The target is a bacterial ParB/Sulfiredoxin domain-containing protein from Pseudomonadota, possibly just one domain of it. Its site combines helices rich in aromatic side chains with a long loop and a short strand.

Target sequence: MSKYAPVNIETDVDGLGSFREENQVWKVTSLIYHVKDQELEVFELPLCGINLATTVWESGDLKIKDFAKHWKRANDADLSYPVILDDDGFIMDGWHRVAKALFLGLSTIKAVRFDKTPACDYIKSD

The starting binder has three helices and a short tail: GKVLTEEELEAYFRKALDLAKNATLEEGQAYLRSRRDEMSELDFKMIFMYFLLNYIFGRNFFRN

This is the structural model for those sequences.
């Protein structure tokens, strides 16, 4: 069994979660702290400007349980909270808000962007 | 919007997945919105969200 199973309490049930890139993990609670600590200004991000220029389709279709989970999160999303962008403009948190805004036909979404992306909270082994 | 048959509904879910895999976000949205009048509000929301959620959460994002 995993020798380094995480001891951090991080679940999708509290509506927060984490951003992962490769083995690097940022907890959303940490991202929110850094946004406040850096006093980042909220701006209106055009939804047509959300860039996925180097995406690759590597997973299958959402299973019914996963679709239902993501549907609930998108439906419950509160658009008053800004999405959080890294210093290159990629979304670190707020994809369900993006999905809701796109469905509603909005042209912009509230966002904050790090001047410098904070260090990850931990490296996920395996 | 009309009531879709089970076969029509299944075909729209398959189309939404195909769009999520093979189209741009803009193209997929435009296609599905052009079909809005062919279905109920609930069916449209389900199909459109199935497209969006597969587009967003069925992809790996790579930095450039």
């Amino acid at each position: 069994m995993s020798k380094y199973a995480p001891v951090n309490i991080e679940t999708d049930v509290d509506g927060l979660g984490s951003f992962r890139e490769e083995n690097q993990v940022w907890k959303v609670t940490s991202l929110i702290y850094h946004v406040k600590d850096q006093e980042l200004e909220v701006f209106e991000l055009p939804l047509c400007g959300i860039n996925l220029a180097t995406t690759v389709w590597e997973s299958g279709d959402l299973k019914i349980k996963d679709f239902a989970k993501h549907w609930k999160r998108a439906n419950d999303a509160d658009l008053s909270y800004p999405v959080i962008l890294d210093d290159d403009g990629f979304i670190m948190d707020g994809w369900h808000r993006v999905a809701k805004a796109l469905f509603l036909g909005l042209s912009t979404i509230k966002a904050v962007r790090f001047d410098k992306t904070p260090a990850c909270d931990y490296i996920k082994s395996d | 919007g009309k009531v879709l048959t089970e076969e029509e509904l299944e075909a729209y879910f398959r189309k939404a997945l195909d769009l999520a895999k093979n189209a741009t976000l803009e193209e997929g949205q435009a296609y599905l919105r052009s079909r809005r009048d062919e279905m109920s509000e609930l069916d449209f929301k389900m199909i459109f969200m199935y497209f969006l959620l597969n587009y967003i959460f069925g992809r790996n994002f790579f930095r450039n």

All structures here, and all verdicts on whether binding rises, falls or holds, come from computation rather than measurement. Mutations are always in the binder, and each variant is built on and compared with the best design so far.

Problem: Binder T5, in a loop, has no steady target contact, Q29 in helix 2 grazes target L102, and F44 in helix 3 rests on target F103. What does T5->S + Q29->M + F44->Y do?

Solution: Predicted binding is about the same, so the starting design stays. M29 packs against target L102 and Y44 keeps the aromatic contact, but binder R33 loses its hydrogen bond to the target F103 backbone. Gain and loss may cancel.

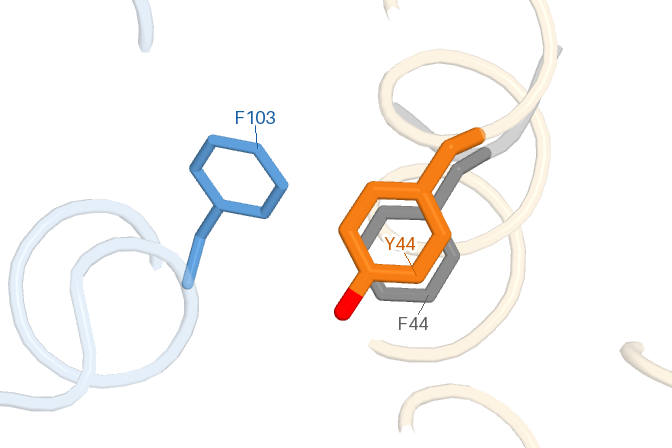
F44->Y beside target F103, with the old side chain gray, the new one orange and the target blue. Dashes in these pictures mark polar contacts in a single prediction; the text goes by what most predictions agree on, which may be fewer bonds.

Problem: In helix 3, binder L53 touches target F67, H70 and W71, N54 hydrogen-bonds to the target L62 backbone, and F57 meets target H70, W95 and H96. How does L53->F + N54->A + F57->L fare?

Solution: It is expected to be a far weaker binder, and has no reliable modelled pose. Reshaping two hydrophobic side chains while removing a hydrogen bond may spoil the fit, though no single mutation can be blamed.

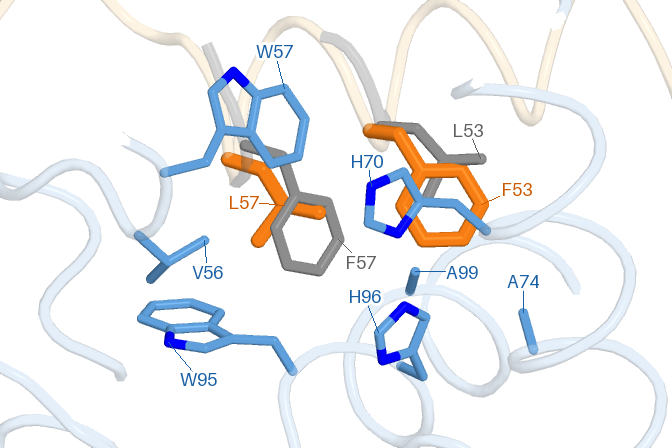
L53->F and F57->L among target H70, W95 and H96.

Problem: Binder L17 in helix 1 lies against target W57 and D61, Q29 skims target L102, and N60 in the tail hydrogen-bonds to target V56 and E58. What follows from L17->F + Q29->F + N60->E?

Solution: The combination is predicted to weaken binding sharply, leaving the binder's placement uncertain. The new glutamate could repel target E58, or either ring could be too bulky.

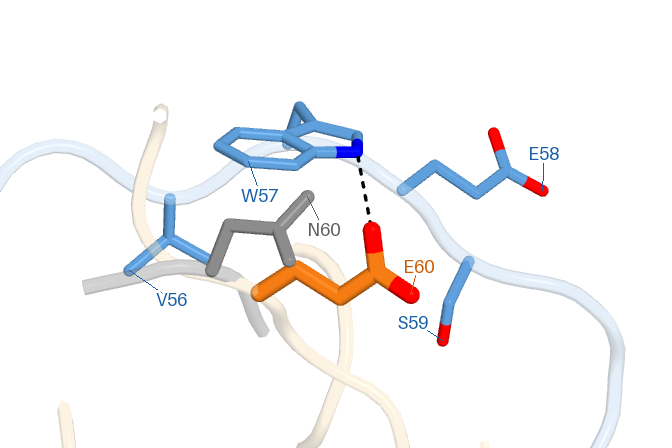
N60->E near target V56, W57, E58 and S59.

Problem: Binder R33 in helix 2 hydrogen-bonds to the backbone of target L102 and F103. L17 contacts target W57 and D61, and F57 target H70, W95 and H96. What about L17->R + R33->Y + F57->L?

Solution: Predicted binding drops steeply, and no convincing complex emerges. Three separate contact areas change at once, so the cause is unresolved, although tyrosine is unlikely to reproduce arginine's bonds to the backbone.

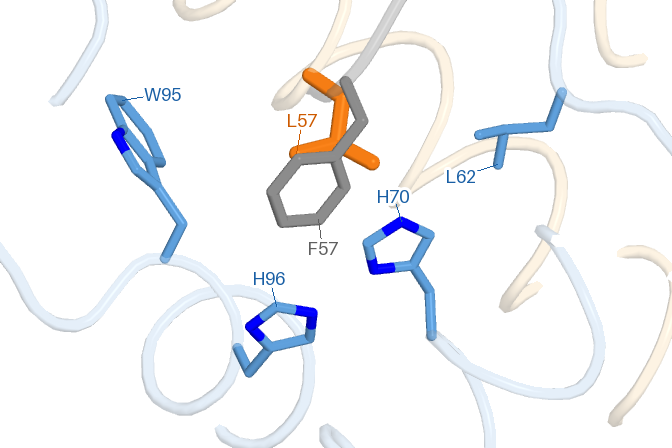
F57->L with target L62, H70, W95 and H96.

Problem: Binder R63, in the tail, packs on target E21 and F90 and forms salt bridges with target E21, D86 and D88. What is the effect of R63->K?

Solution: This variant is expected to be a stronger binder and becomes the best design so far. K63 keeps those contacts, adds packing on target V7 and A53, and makes a backbone hydrogen bond with target A5, while binder N60 loses its bond to target E58. The slimmer lysine probably lets the tail settle closer while still matching the acidic patch.

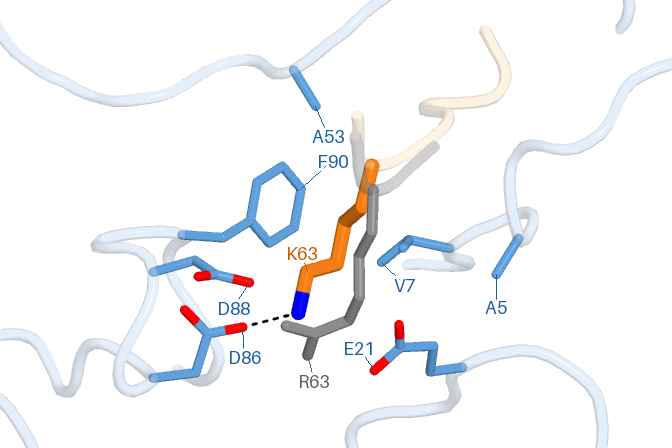
R63->K among target A5, V7, E21, D86 and D88.

Problem: In helix 3, binder M46 touches target W71 and Y50 touches target F67, while N60 now hydrogen-bonds to target V56 and S59. How does M46->L + Y50->L + N60->R compare?

Solution: It is predicted to weaken binding greatly. Both leucines pack on the target's aromatic rings, and R60 forms a salt bridge with target E58. However, the hydrogen bonds at position 60 vanish, as do contacts from binder L17, F44 and K45. A new charge pair apparently cannot offset these scattered losses.

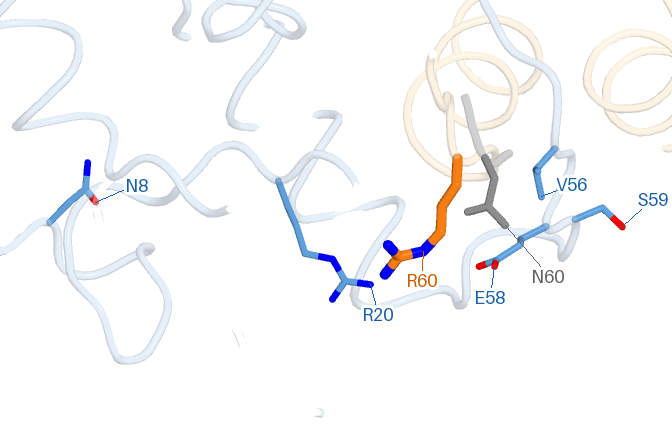
N60->R near target V56, E58 and S59.

Problem: Binder K45 in helix 3 lies against target W71 and F103 and hydrogen-bonds to target N75. What happens with K45->R?

Solution: A weaker binder is expected. R45 retains only target F103, and binder F44 and L52 lose packing too. The charge is unchanged, so arginine's broad tip probably fits this spot less well than lysine's narrow one.

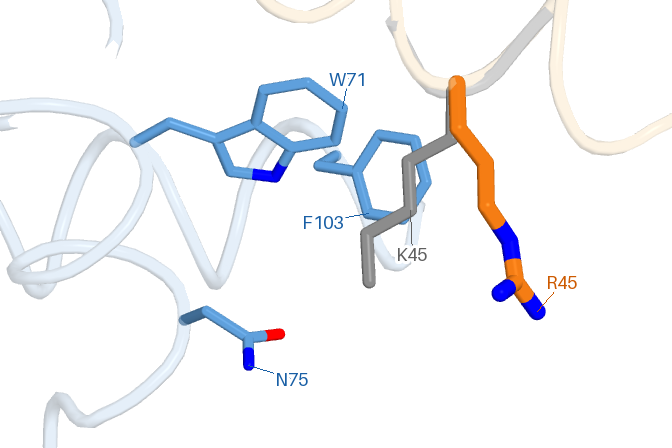
K45->R beside target W71, N75 and F103.

Problem: Binder Q29 makes only glancing contact with target L102. What does Q29->N do?

Solution: Predicted binding falls drastically, with no dependable pose. So slight a contact does not explain this. Asparagine favors helices less than glutamine does and may unsettle helix 2.

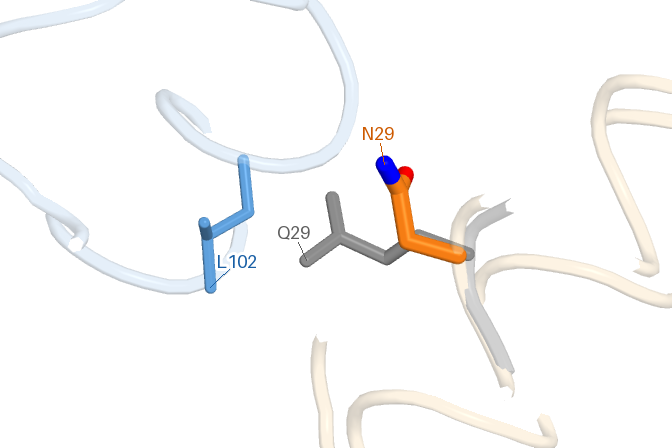
Q29->N beside target L102.

Problem: Binder L17 touches target W57 and D61, and binder L52 in helix 3 meets target A99, L102 and F103. In the tail, F61 packs on target I9, L52, T55 and F90 and bonds backbone to backbone with target V7. How does L17->F + L52->Y + F61->N fare?

Solution: The variant is expected to be a much weaker binder, and cannot be placed with confidence. Tyrosine may crowd the hydrophobic patch around target A99, but the other mutations could equally be responsible.

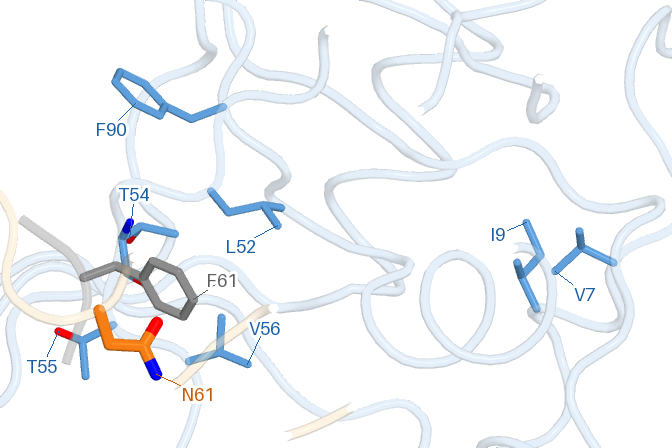
F61->N near target V7, I9, L52, T55 and F90.

Problem: Binder Y50 rests on target F67. What comes of removing its hydroxyl with Y50->F?

Solution: This is predicted to weaken binding. The ring still meets target F67, but binder L17 slips off target W57. The hydroxyl may help position the binder, although it has no target hydrogen bond at this stage to account for that.

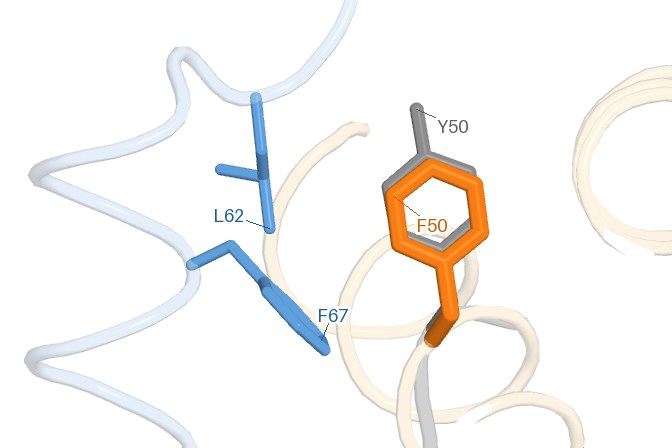
Y50->F with target L62 and F67.

Problem: Binder F61 sits against target I9, L52, T55 and F90, its backbone bonded to target V7. What about F61->M?

Solution: The result is expected to be a weaker binder. M61 keeps the backbone bond and target T55 and reaches target W95, but gives up the other packing. In this tail arrangement, a flexible chain seems to fill the space less well than a ring.

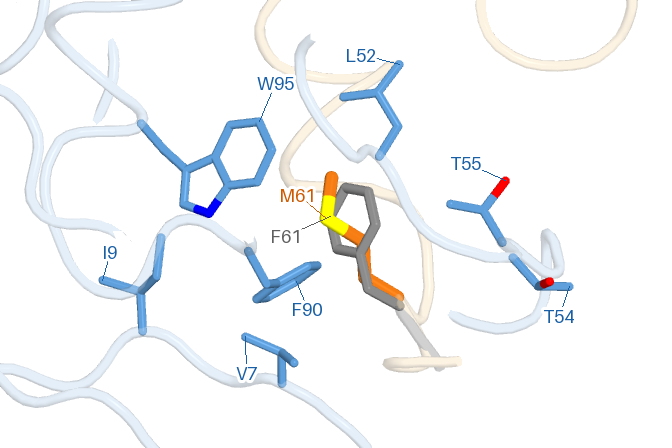
F61->M among target V7, I9, T55, F90 and W95.

Problem: Binder F44 touches target F103, N54 packs on target L62 and bonds to its backbone, and F61 contacts target V7, I9, L52, T55 and F90. What does F44->Y + N54->S + F61->Q do?

Solution: Together they are predicted to strengthen binding, and all three carry forward. Y44 stays on target F103, while S54 and Q61 only brush the target. Binder Y50 now hydrogen-bonds to the target L62 backbone and binder A20 reaches target W57, though R33, L52 and R59 of the binder lose contacts. The smaller serine may make room for Y50, but no mutation can be credited alone.

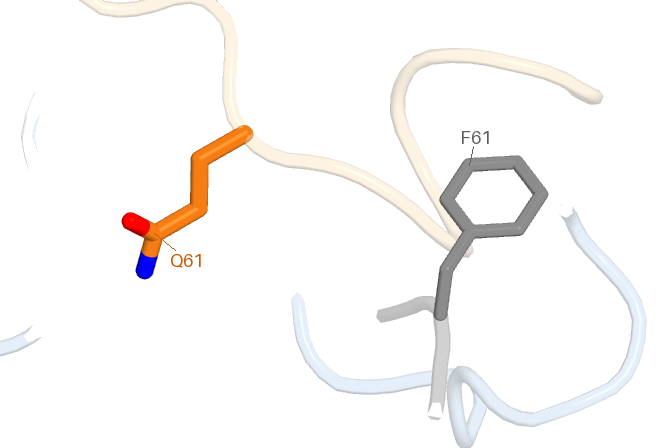
F61->Q, with the old binder laid onto the new pose and no target residue close enough to draw.

Problem: Binder L17 packs on target W57 and D61, Q29 grazes target L102, and Y44 leans on target F103. What follows from L17->A + Q29->N + Y44->L?

Solution: A far weaker binder is expected, with no trustworthy pose. Q29->N did comparable predicted damage alone and may suffice here, so little can be concluded about shrinking the other two side chains.

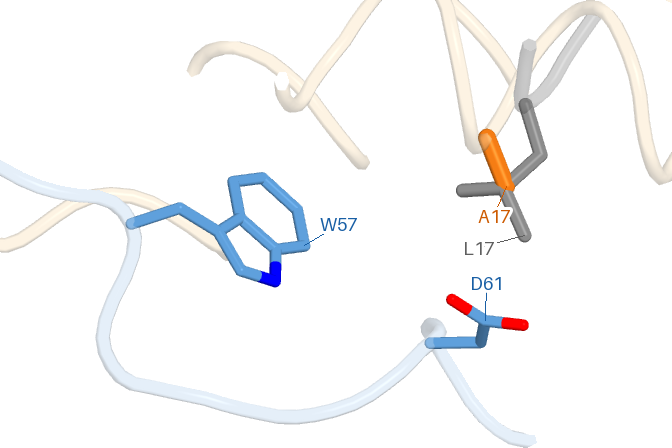
L17->A beside target W57 and D61.

Problem: Binder Q29 still sits at the fringe of target L102. How does Q29->L compare?

Solution: It is predicted to strengthen binding and becomes the best design so far. L29 itself hardly touches the target. Elsewhere, binder L52 trades target F103 for A99, binder F57 and Q61 gain packing, and binder L25 and I56 lose some. The benefit is probably indirect, with helix-friendly leucine steadying helix 2.

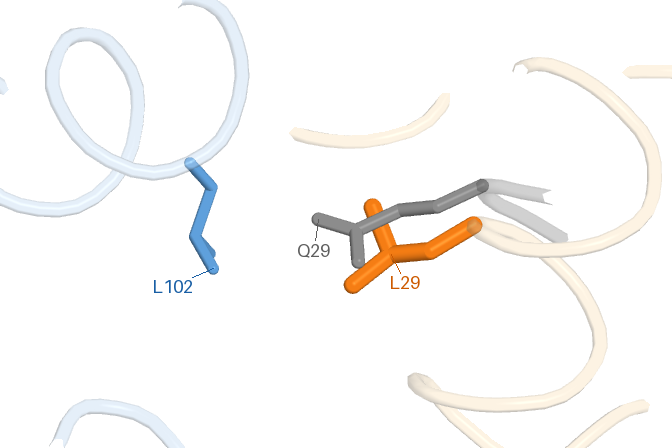
Q29->L beside target L102.

Problem: Binder S54 brushes target W57 and L62, and F57 now lies along target S59, D61 and L62. Q61 packs on target L52 and W95 and hydrogen-bonds to target A53 and W95. What about S54->I + F57->S + Q61->I?

Solution: Predicted binding is much weaker, and the pose becomes uncertain. Losing the ring at 57, losing the amide at 61 and adding bulk at 54 are all plausible causes.

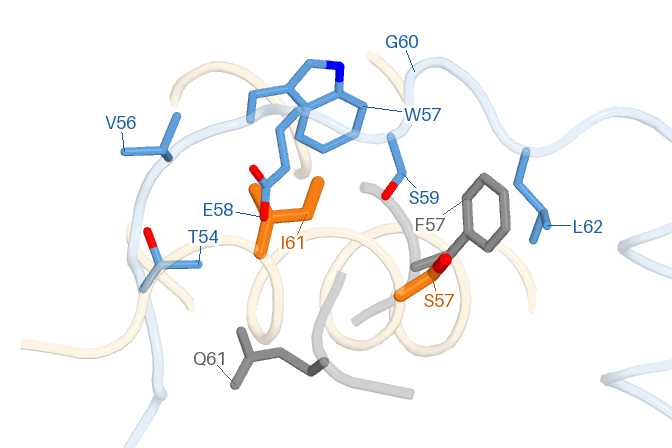
Q61->I and F57->S near target T54, V56, W57, S59 and L62, with the variant laid onto the earlier design's pose.

Problem: Binder Q61 packs on target L52 and W95, with hydrogen bonds to the target A53 backbone and to W95. What does restoring the original residue, Q61->F, do?

Solution: The reversal is predicted to weaken binding severely. F61 packs on target T54 and W95 but makes neither hydrogen bond, and binder K45 and K63 lose their bonds to target N75 and R20. The tail has rearranged since phenylalanine last occupied this position, and now seems to need a polar side chain there.

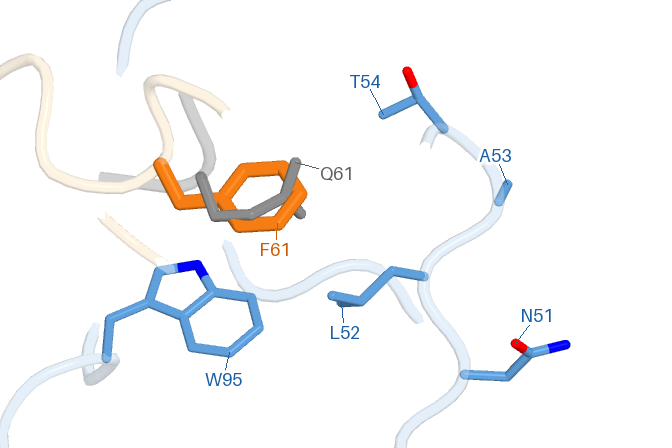
Q61->F among target L52, A53, T54 and W95.

Problem: Binder E26 in helix 2 only just reaches target C48. What is the effect of E26->Y?

Solution: This variant is expected to be a weaker binder. Y26 packs on target C48 and hydrogen-bonds to the backbone of target L47 and C48, but binder K63 loses its backbone bond to target R20. The gain at one edge may come at the tail's expense.

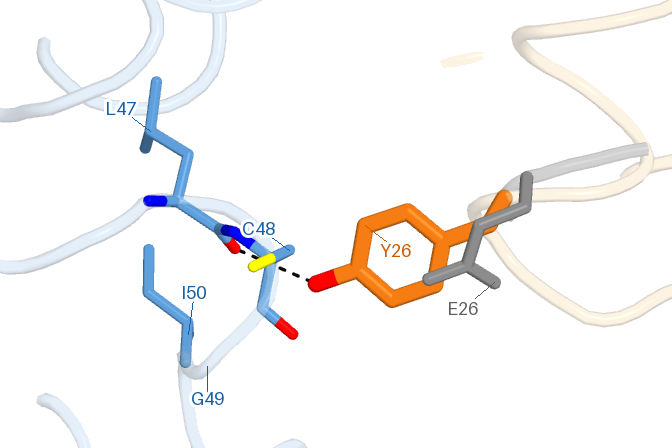
E26->Y near target L47, C48, G49 and I50.

The best design overall carries Q29->L + F44->Y + N54->S + F61->Q + R63->K. It has a confidently modelled interface and is expected to be a far stronger binder than the start.

Final sequence: GKVLTEEELEAYFRKALDLAKNATLEEGLAYLRSRRDEMSELDYKMIFMYFLLSYIFGRNQFKN

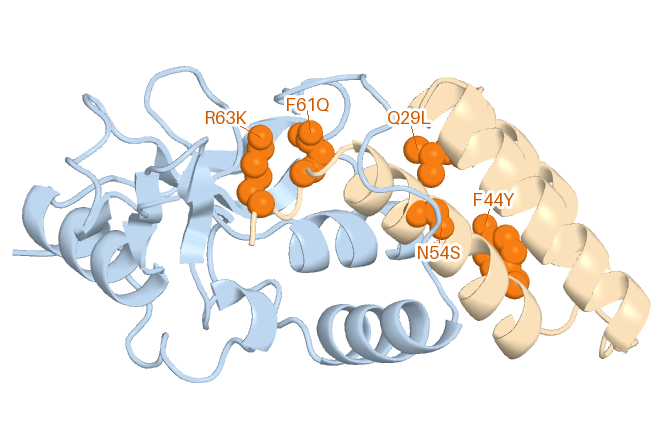
The final complex, with the target pale blue, the binder pale orange and side chains that differ from the start as orange spheres.

The predictions favor a largely hydrophobic helix 3 against target F67, H70, W71, W95, A99, L102 and F103. Binder Y44, M46, F48, M49, L52, L53 and I56 supply this packing, though none is tested alone. Single mutations support lysine at binder position 45, which reaches target N75, and tyrosine at 50, whose hydroxyl can ultimately bond to the target L62 backbone.

Along the target's long loop, the preferred design keeps binder L17 on target W57 and binder F57 near target L62, with a small serine at 54. In the tail, the predictions favor glutamine at 61 in the final arrangement, and lysine at 63, which ends up against target F19 and R20. In helix 2, they favor leucine at 29.

They argue against asparagine at binder position 29, arginine at 45, phenylalanine at 50, tyrosine at 26 and a return to phenylalanine at 61. More tentatively, they discourage replacing L17 or F57, changes tried only in combinations. On this target, even conservative swaps can shift distant contacts, and a new local bond is not enough to improve predicted binding when others give way.